# Reading a nanobody interface on a putative bacterial repressor

A tyrosine sits beside a phenylalanine near the end of a helix in our target, a putative transcriptional repressor from bacteria, with an aspartate on either side of the pair. The binder is a nanobody (VHH).

Target sequence: MKYRNIRSIREDNDITQQQMAKLLNVSQNTYSQYETGKIEWTATALIKIADYFDVSVDYLLDRKKNKN

Starting nanobody: EVQLVESGGGVVQPGGSLRLSCAASGFSLFHTIAYWYRQAAGIERELIASINYLGRTKYVDSVKGRFTISRDNSENTMYLQMNSLRAEDTGLYYCAKPNPDLIVPRGELTDDSLVWGQGTLVTVSS

A model of the two together, with the target as the first chain:
């Protein structure tokens, strides 16, 4: 499953997949597989991304337009 | 080149107001989380306020209700409106944003994990 808000928030902030991979402590290839939907995101990875950008996990998963 | 430039600092009496500006270049403030920090003489910089990618603001208890962050997309500028100023608000005020060259979790932020402005001095005295 691809999630539009995850890719958009990364790209809008001028952050590379390699830089996001460092946040998650995974290889860039593994991060790419998350973003393309080849593997499903872990809860831990989603929490780290949400905390880094100060957004909700629901927002990252395209479940909420913004906010809480 | 990514730059942040603070302005609007000055001398103000207790109970007064001041509006700080943080002008950004080389990136869009509306696409990033941004922070306000302050530093009193002899102590470490203190995070006081933030605004996230979606416009959600957070404040530390000591400034909540007195300080307000806002942004102006047409000027690529963030503001800190400071009301009911107190002597303990005296210090250098910095804006900052995440440094994508050193990505760390928010609980592990360091000076190197942020891009900083030069600071603007606020003095609250009678």
């Amino acid at each position: 499953m691809k999630y539009r808000n995850i890719r958009s928030i990364r790209e809008d902030n001028d952050i590379t997949q390699q830089q996001m991979a460092k946040l998650l402590n995974v290889s860039q290839n593994t991060y790419s597989q998350y973003e393309t939907g080849k593997i499903e995101w872990t809860a831990t990875a989603l929490i780290k991304i949400a905390d880094y950008f100060d957004v909700s996990v629901d927002y990252l998963l395209d479940r909420k337009k913004n906010k809480n | 080149e990514v730059q942040l430039v603070e302005s609007g600092g000055g001398v103000v009496q207790p109970g007064g107001s001041l509006r700080l500006s943080c002008a950004a270049s080389g990136f869009s403030l509306f696409h990033t989380i941004a922070y306000w920090y302050r530093q009193a003489a002899g102590i470490e910089r203190e995070l006081i306020a933030s605004i996230n990618y979606l416009g959600r603001t957070k404040y530390v208890d000591s400034v909540k209700g007195r300080f307000t962050i806002s942004r102006d997309n047409s000027e690529n500028t963030m503001y800190l409106q400071m009301n009911s100023l107190r002597a303990e608000d005296t210090g250098l005020y910095y804006c900052a944003k995440p440094n994508p060259d050193l990505i760390v979790p928010r609980g592990e932020l360091t000076d190197d994990s942020l891009v900083w402005g030069q600071g603007t001095l606020v003095t609250v005295s009678s």

All structures and binding outcomes here are computational estimates, and none has been measured. Numbering is sequential along each chain and follows no antibody scheme. Every change is made in the binder, and each variant is built on and compared with the best design so far, the incumbent.

## 1. P100D

Should I expect P100D to leave binding intact, or alter it? Expect it to get worse. Neither the start nor this variant docks convincingly, so contacts offer no explanation. Losing proline's rigid ring may loosen CDR3.

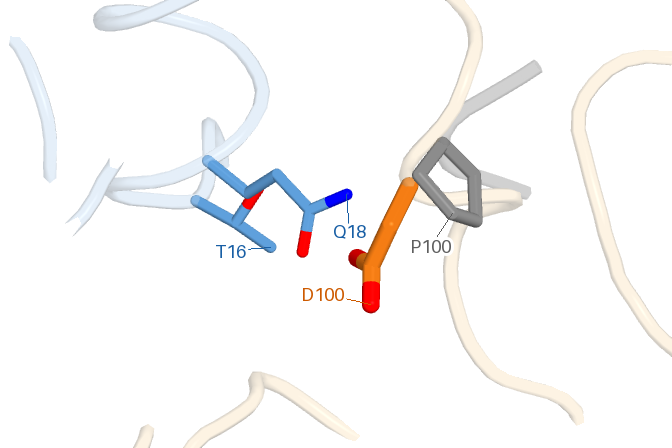
P100D near target T16 and Q18, with the old binder laid onto the new pose, the old side chain gray, the new one orange and target residues blue. Dashes in these pictures mark polar contacts in a single prediction; a bond that most other predictions lack is treated as absent in the text.

## 2. T32G

What happens to binding in the T32G variant? It likely stays put. With or without this CDR1 side chain, the nanobody finds no reliable placement.

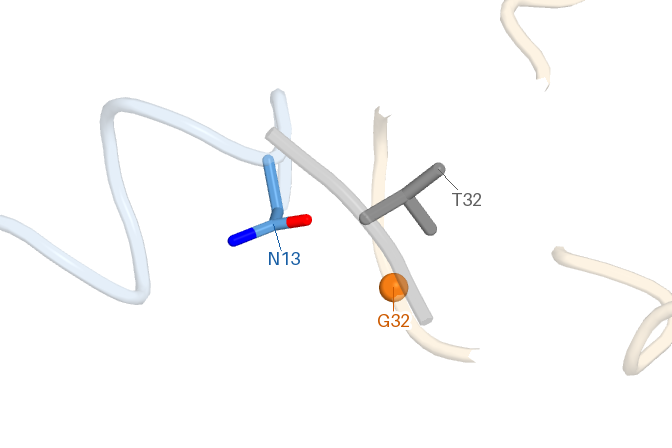
T32G beside target N13.

## 3. L54G

What does L54G do to target engagement? Probably nothing. Glycine at this CDR2 position grazes target K67 and N68 at the end of the chain, apparently too little contact to improve on the unsettled start.

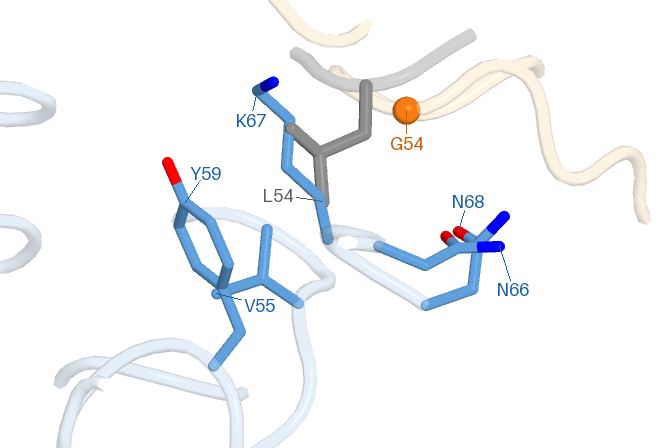
L54G with target V55, Y59, K67 and N68.

## 4. I33P

Should I expect I33P to affect binding? No, the prediction is about the same. Isoleucine had no dependable contacts, and proline in this CDR1 position rests against target F53. Touching that ring seems insufficient by itself, and the start remains the incumbent.

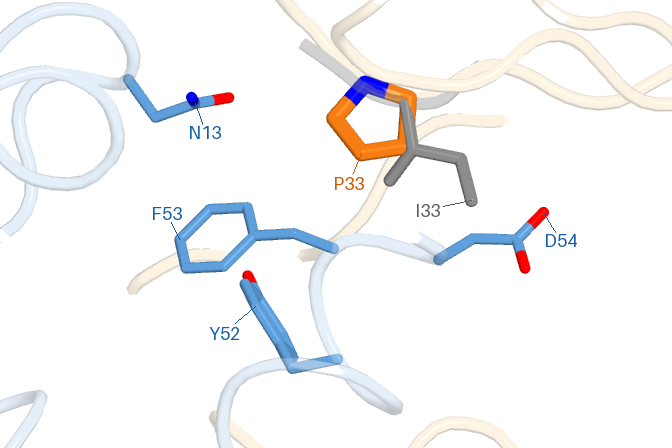
I33P with target N13, Y52, F53 and D54.

## 5. I33N

What happens to binding with I33N? It likely goes up sharply. The nanobody now has a defined placement, with N33 hydrogen-bonded to the backbone of target F53. A compact side chain may fit here better than isoleucine, without proline's backbone constraints. This variant becomes the incumbent.

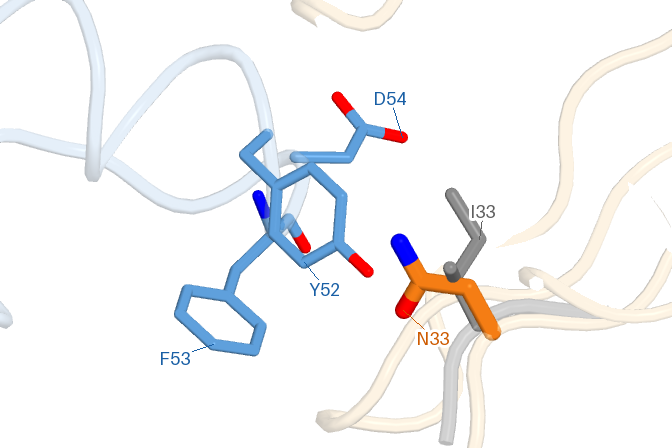
I33N beside target Y52, F53 and D54.

## 6. Y53F

What is the consequence of Y53F for engagement? Probably much weaker engagement. Binder Y53, in CDR2, lies against target I9, D12 and Y59 and forms a hydrogen bond to D12. Phenylalanine lacks only the hydroxyl, yet the variant has no trustworthy pose, suggesting that this bond helps anchor the nanobody.

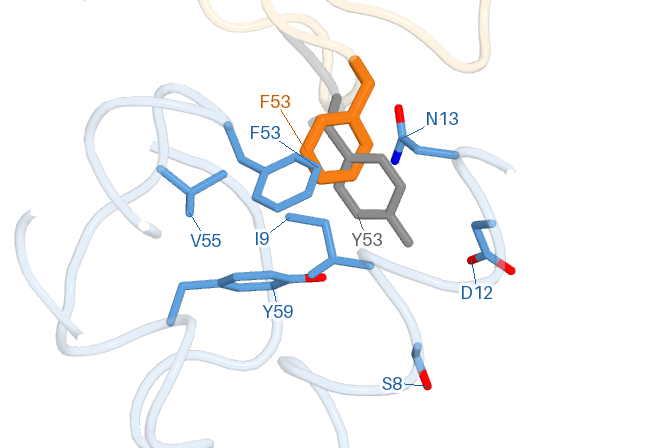
Y53F with target residues including I9, D12 and Y59.

## 7. I103L

Should I expect I103L to leave binding intact? Yes, it is predicted to hold steady. In CDR3, I103 sits against target Q19, L23 and Y52. Leucine keeps those partners and adds I15 and M20, while binder P98 and P105 gain packing against target Y52 and D51, respectively. The added contacts bring no clear advantage, so I103 stays.

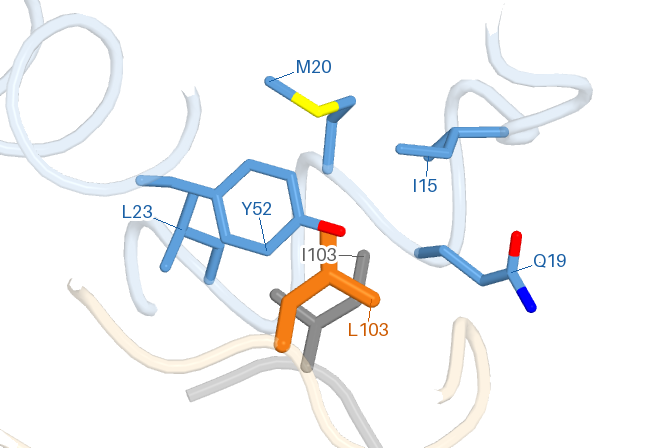
I103L among target I15, Q19, M20, L23 and Y52.

## 8. Y53I

What happens to binding in the Y53I variant? It likely falls steeply. Isoleucine touches target I9 and V55 but gives up tyrosine's contacts with D12 and Y59. Binder D101 also loses its hydrogen bond to target Q19. Hydrophobic contact alone seems a poor substitute for tyrosine's reach and polar tip.

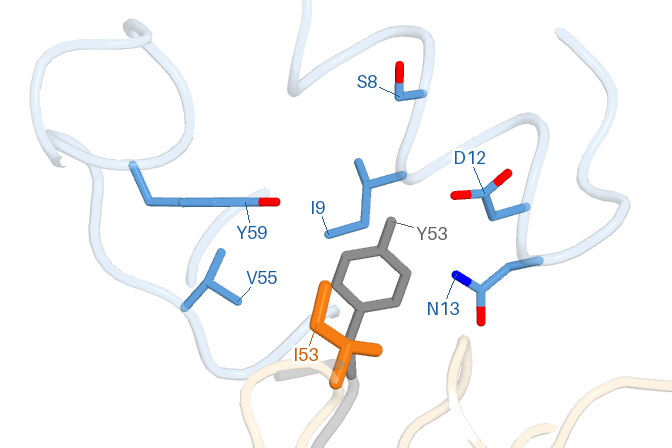
Y53I with target I9, D12, V55 and Y59.

## 9. Y53M

How does Y53M affect target engagement? It probably weakens it greatly. Methionine is long and flexible but cannot reproduce the hydrogen bond to target D12, which may be why the model no longer settles on a placement.

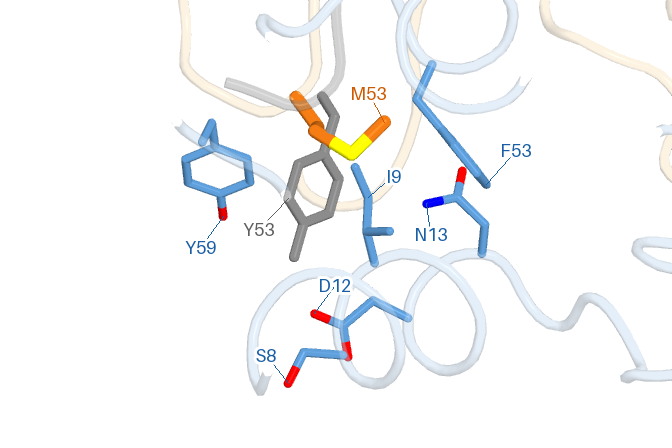
Y53M near target I9, D12 and Y59.

## 10. Y53L

Should I expect Y53L to alter binding? Yes, expect it to be far worse. Leucine offers target I9, D12 and Y59 neither an aromatic ring nor a hydroxyl, and the docking becomes uncertain. The incumbent keeps Y53.

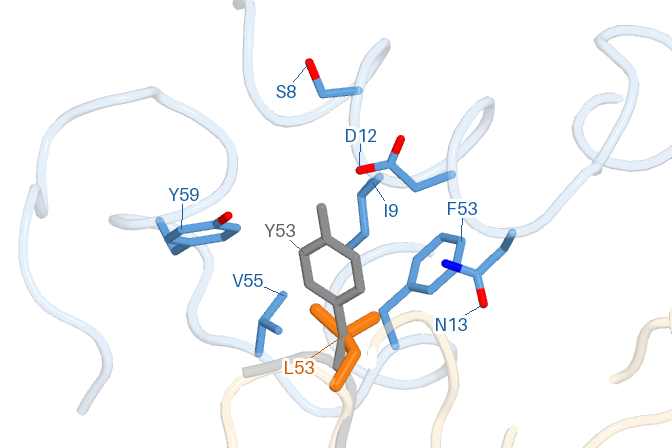
Y53L alongside target I9, D12 and Y59.

## 11. N52W, P98F and P100S

What happens to binding when N52W, P98F and P100S come together? It likely drops a long way. In the incumbent, CDR2's N52 packs against target D54 and hydrogen-bonds to its backbone. In CDR3, P98 brushes target Y52, and the P100 backbone bonds to target Q19. The variant has no credible pose. Two bulky rings might crowd the interface, but no single change can be blamed.

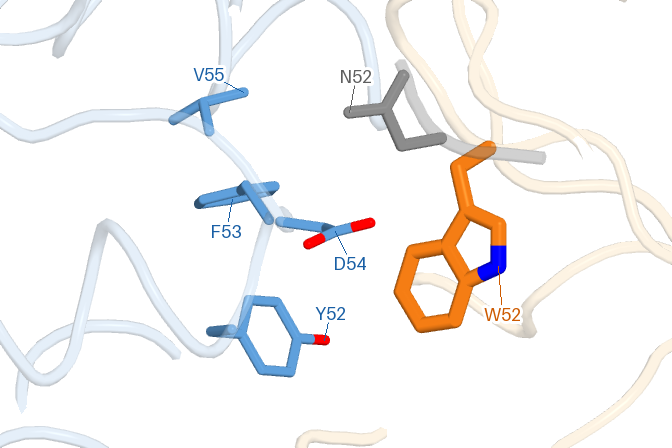
N52W with target Y52, F53, D54 and V55.

## 12. D101N

What does D101N mean for engagement? Probably no difference. The hydrogen bond from CDR3's D101 to target Q19 fades to a glancing contact, while binder R106 comes to rest against target D51. The bond may be dispensable, or the new contact may offset its loss. D101 stays.

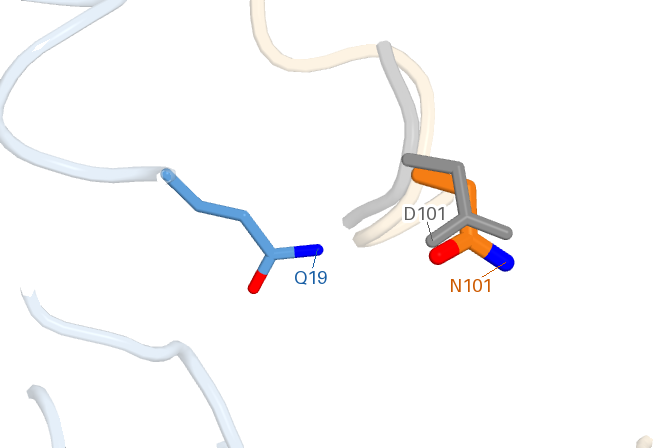
D101N beside target Q19.

## 13. N33K

Should I expect N33K to leave binding intact, or alter it? It is predicted to alter it for the worse. Lysine forms a salt bridge with target D54 and packs against it, but the hydrogen bond to the target's F53 backbone goes. A long, charged side chain may fit poorly here, even with an opposite charge nearby.

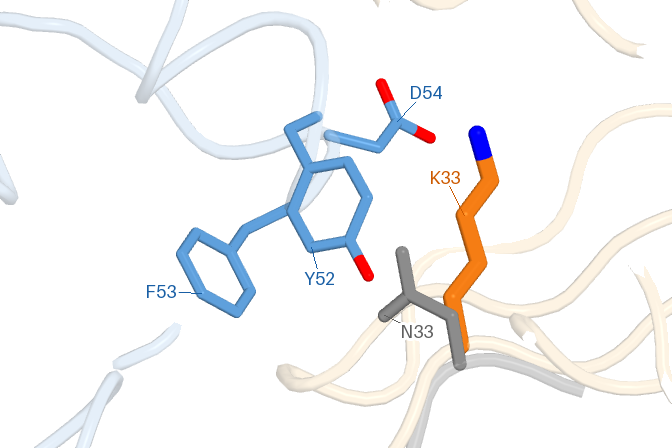
N33K with target Y52, F53 and D54.

## 14. L102N

What happens to binding in the L102N variant? It likely goes up. Neither residue at this CDR3 position keeps hold of the target, but binder P100 gains packing against target I15, and binder I103 against target K22. The benefit may be indirect, with a polar residue letting the loop sit more favorably. The incumbent now carries I33N and L102N.

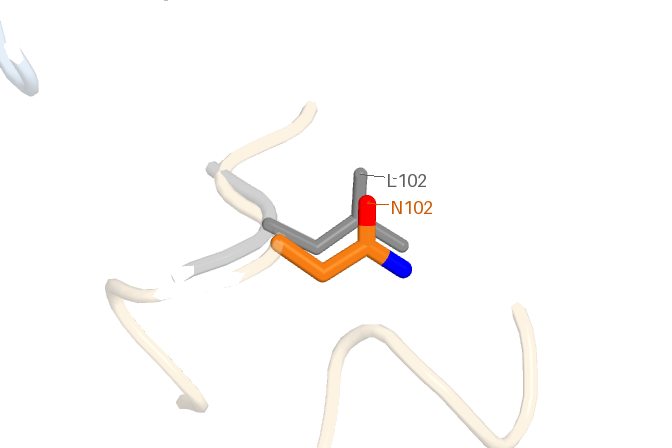
L102N, with no target residue close enough to draw.

## 15. L109F

What is the consequence of L109F for engagement? Probably stronger engagement. Leucine at this CDR3 position makes no lasting contact, whereas phenylalanine meets target Y52. Its broad aromatic ring plausibly spans a gap that leucine cannot. The change is carried forward.

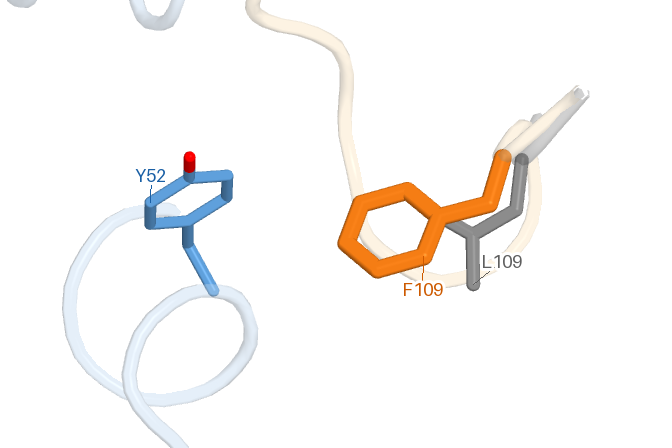
L109F beside target Y52.

## 16. H31L, Y53F and F109M

Should I expect H31L, Y53F and F109M together to alter binding? Yes, expect it to be worse. In CDR1, L31 keeps histidine's packing against target D12 and adds a backbone hydrogen bond to N13, and binder M109 still meets target Y52. The binder's new F53 touches target I9, V55 and Y59 but lacks the bond to D12.

Elsewhere, binder T32 and I103 gain contacts, while N33, P100 and D101 each lose one. The missing hydroxyl is a reasonable suspect, given Y53F alone, though the other changes may contribute. None is kept.

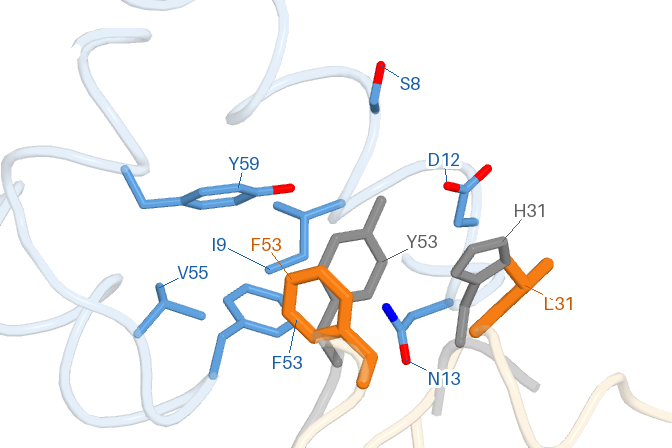
Y53F and H31L with target I9, D12, N13, V55 and Y59.

## 17. N33V, P98L and N99D

What happens to binding with N33V, P98L and N99D combined? It likely rises. Binder V33 still lies against target F53, without asparagine's hydrogen bond. In CDR3, L98 packs against target Y52, which proline only brushed, and D99 grazes the same ring, where asparagine had no stable contact.

Binder H31 gains a hydrogen bond to the target's D12 backbone and binder P105 reaches target K48, while binder Y53 parts from target Y59. Better hydrophobic packing may outweigh the lost bond, but the credit belongs to the set. All three changes enter the incumbent.

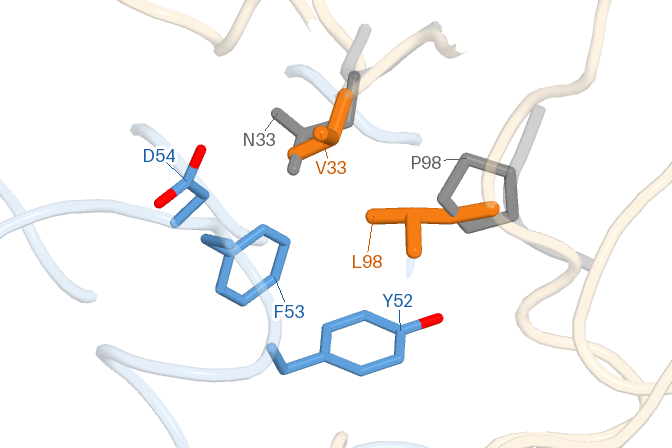
N33V and P98L with target Y52, F53 and D54.

## 18. H31E, V104I and F109I

What do H31E, V104I and F109I do to engagement? They probably weaken it severely. In the incumbent, H31 hydrogen-bonds to target D12 and N13, CDR3's V104 skims target L23 and Y52, and binder F109 rests against that same tyrosine. The variant cannot be placed reliably. Glutamate may repel target D12, and isoleucine may fall short of Y52, but these effects cannot be separated.

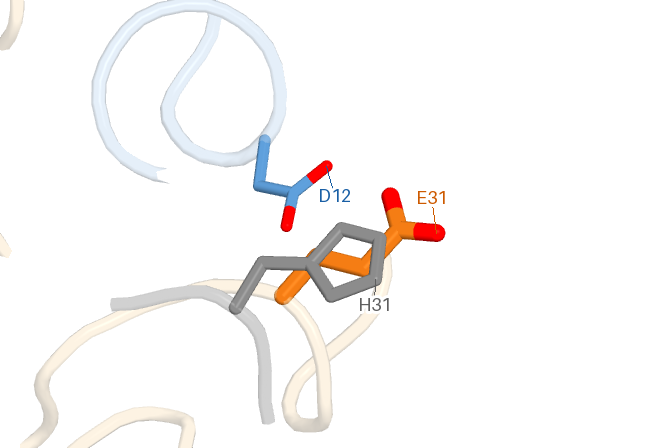
H31E beside target D12.

## 19. D99N

Should I expect D99N to leave binding intact? Yes, predicted binding is about the same. Either residue only grazes target Y52, so the charge seems unimportant, and the gain in variant 17 probably owes more to N33V, P98L or both. D99 stays.

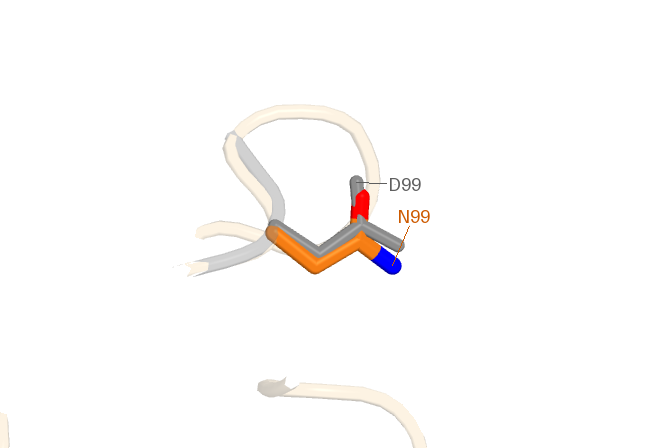
D99N, with no target residue near enough to show.

## What this target wants

The best design overall is variant 17, predicted to bind far better than the start and modelled with a confident interface. It differs from the start by I33V, P98L, N99D, L102N and L109F.

Final nanobody: EVQLVESGGGVVQPGGSLRLSCAASGFSLFHTVAYWYRQAAGIERELIASINYLGRTKYVDSVKGRFTISRDNSENTMYLQMNSLRAEDTGLYYCAKLDPDNIVPRGEFTDDSLVWGQGTLVTVSS

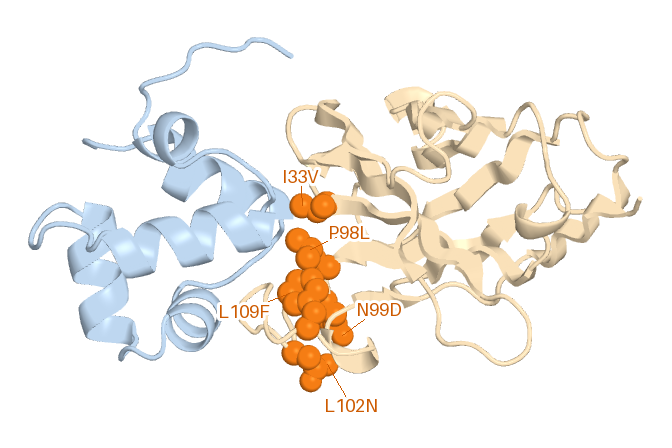
The final complex, with the target pale blue, the binder pale orange and side chains that differ from the start as orange spheres.

Most clearly, the predictions favor tyrosine at binder position 53, packing against target I9 and hydrogen-bonding to D12. Around it, binder H31 and T32 make polar contacts with the target's D12 and N13 patch, binder N52 and K58 hold target D54, and binder L54 covers target V55 and Y59.

At the target's aromatic pair, they favor compact valine or asparagine at binder position 33 against F53, and phenylalanine at 109 against Y52, accompanied by binder L98. Isoleucine or leucine serves at binder position 103, against target L23 and Y52. At 102, which makes no steady contact, asparagine is preferred to leucine.

The predictions argue against replacing binder Y53, putting lysine at 33 or putting aspartate at 100. Bulky rings at binder positions 52 and 98 and an acid at 31 also deserve caution, though they appear only in combination with other changes.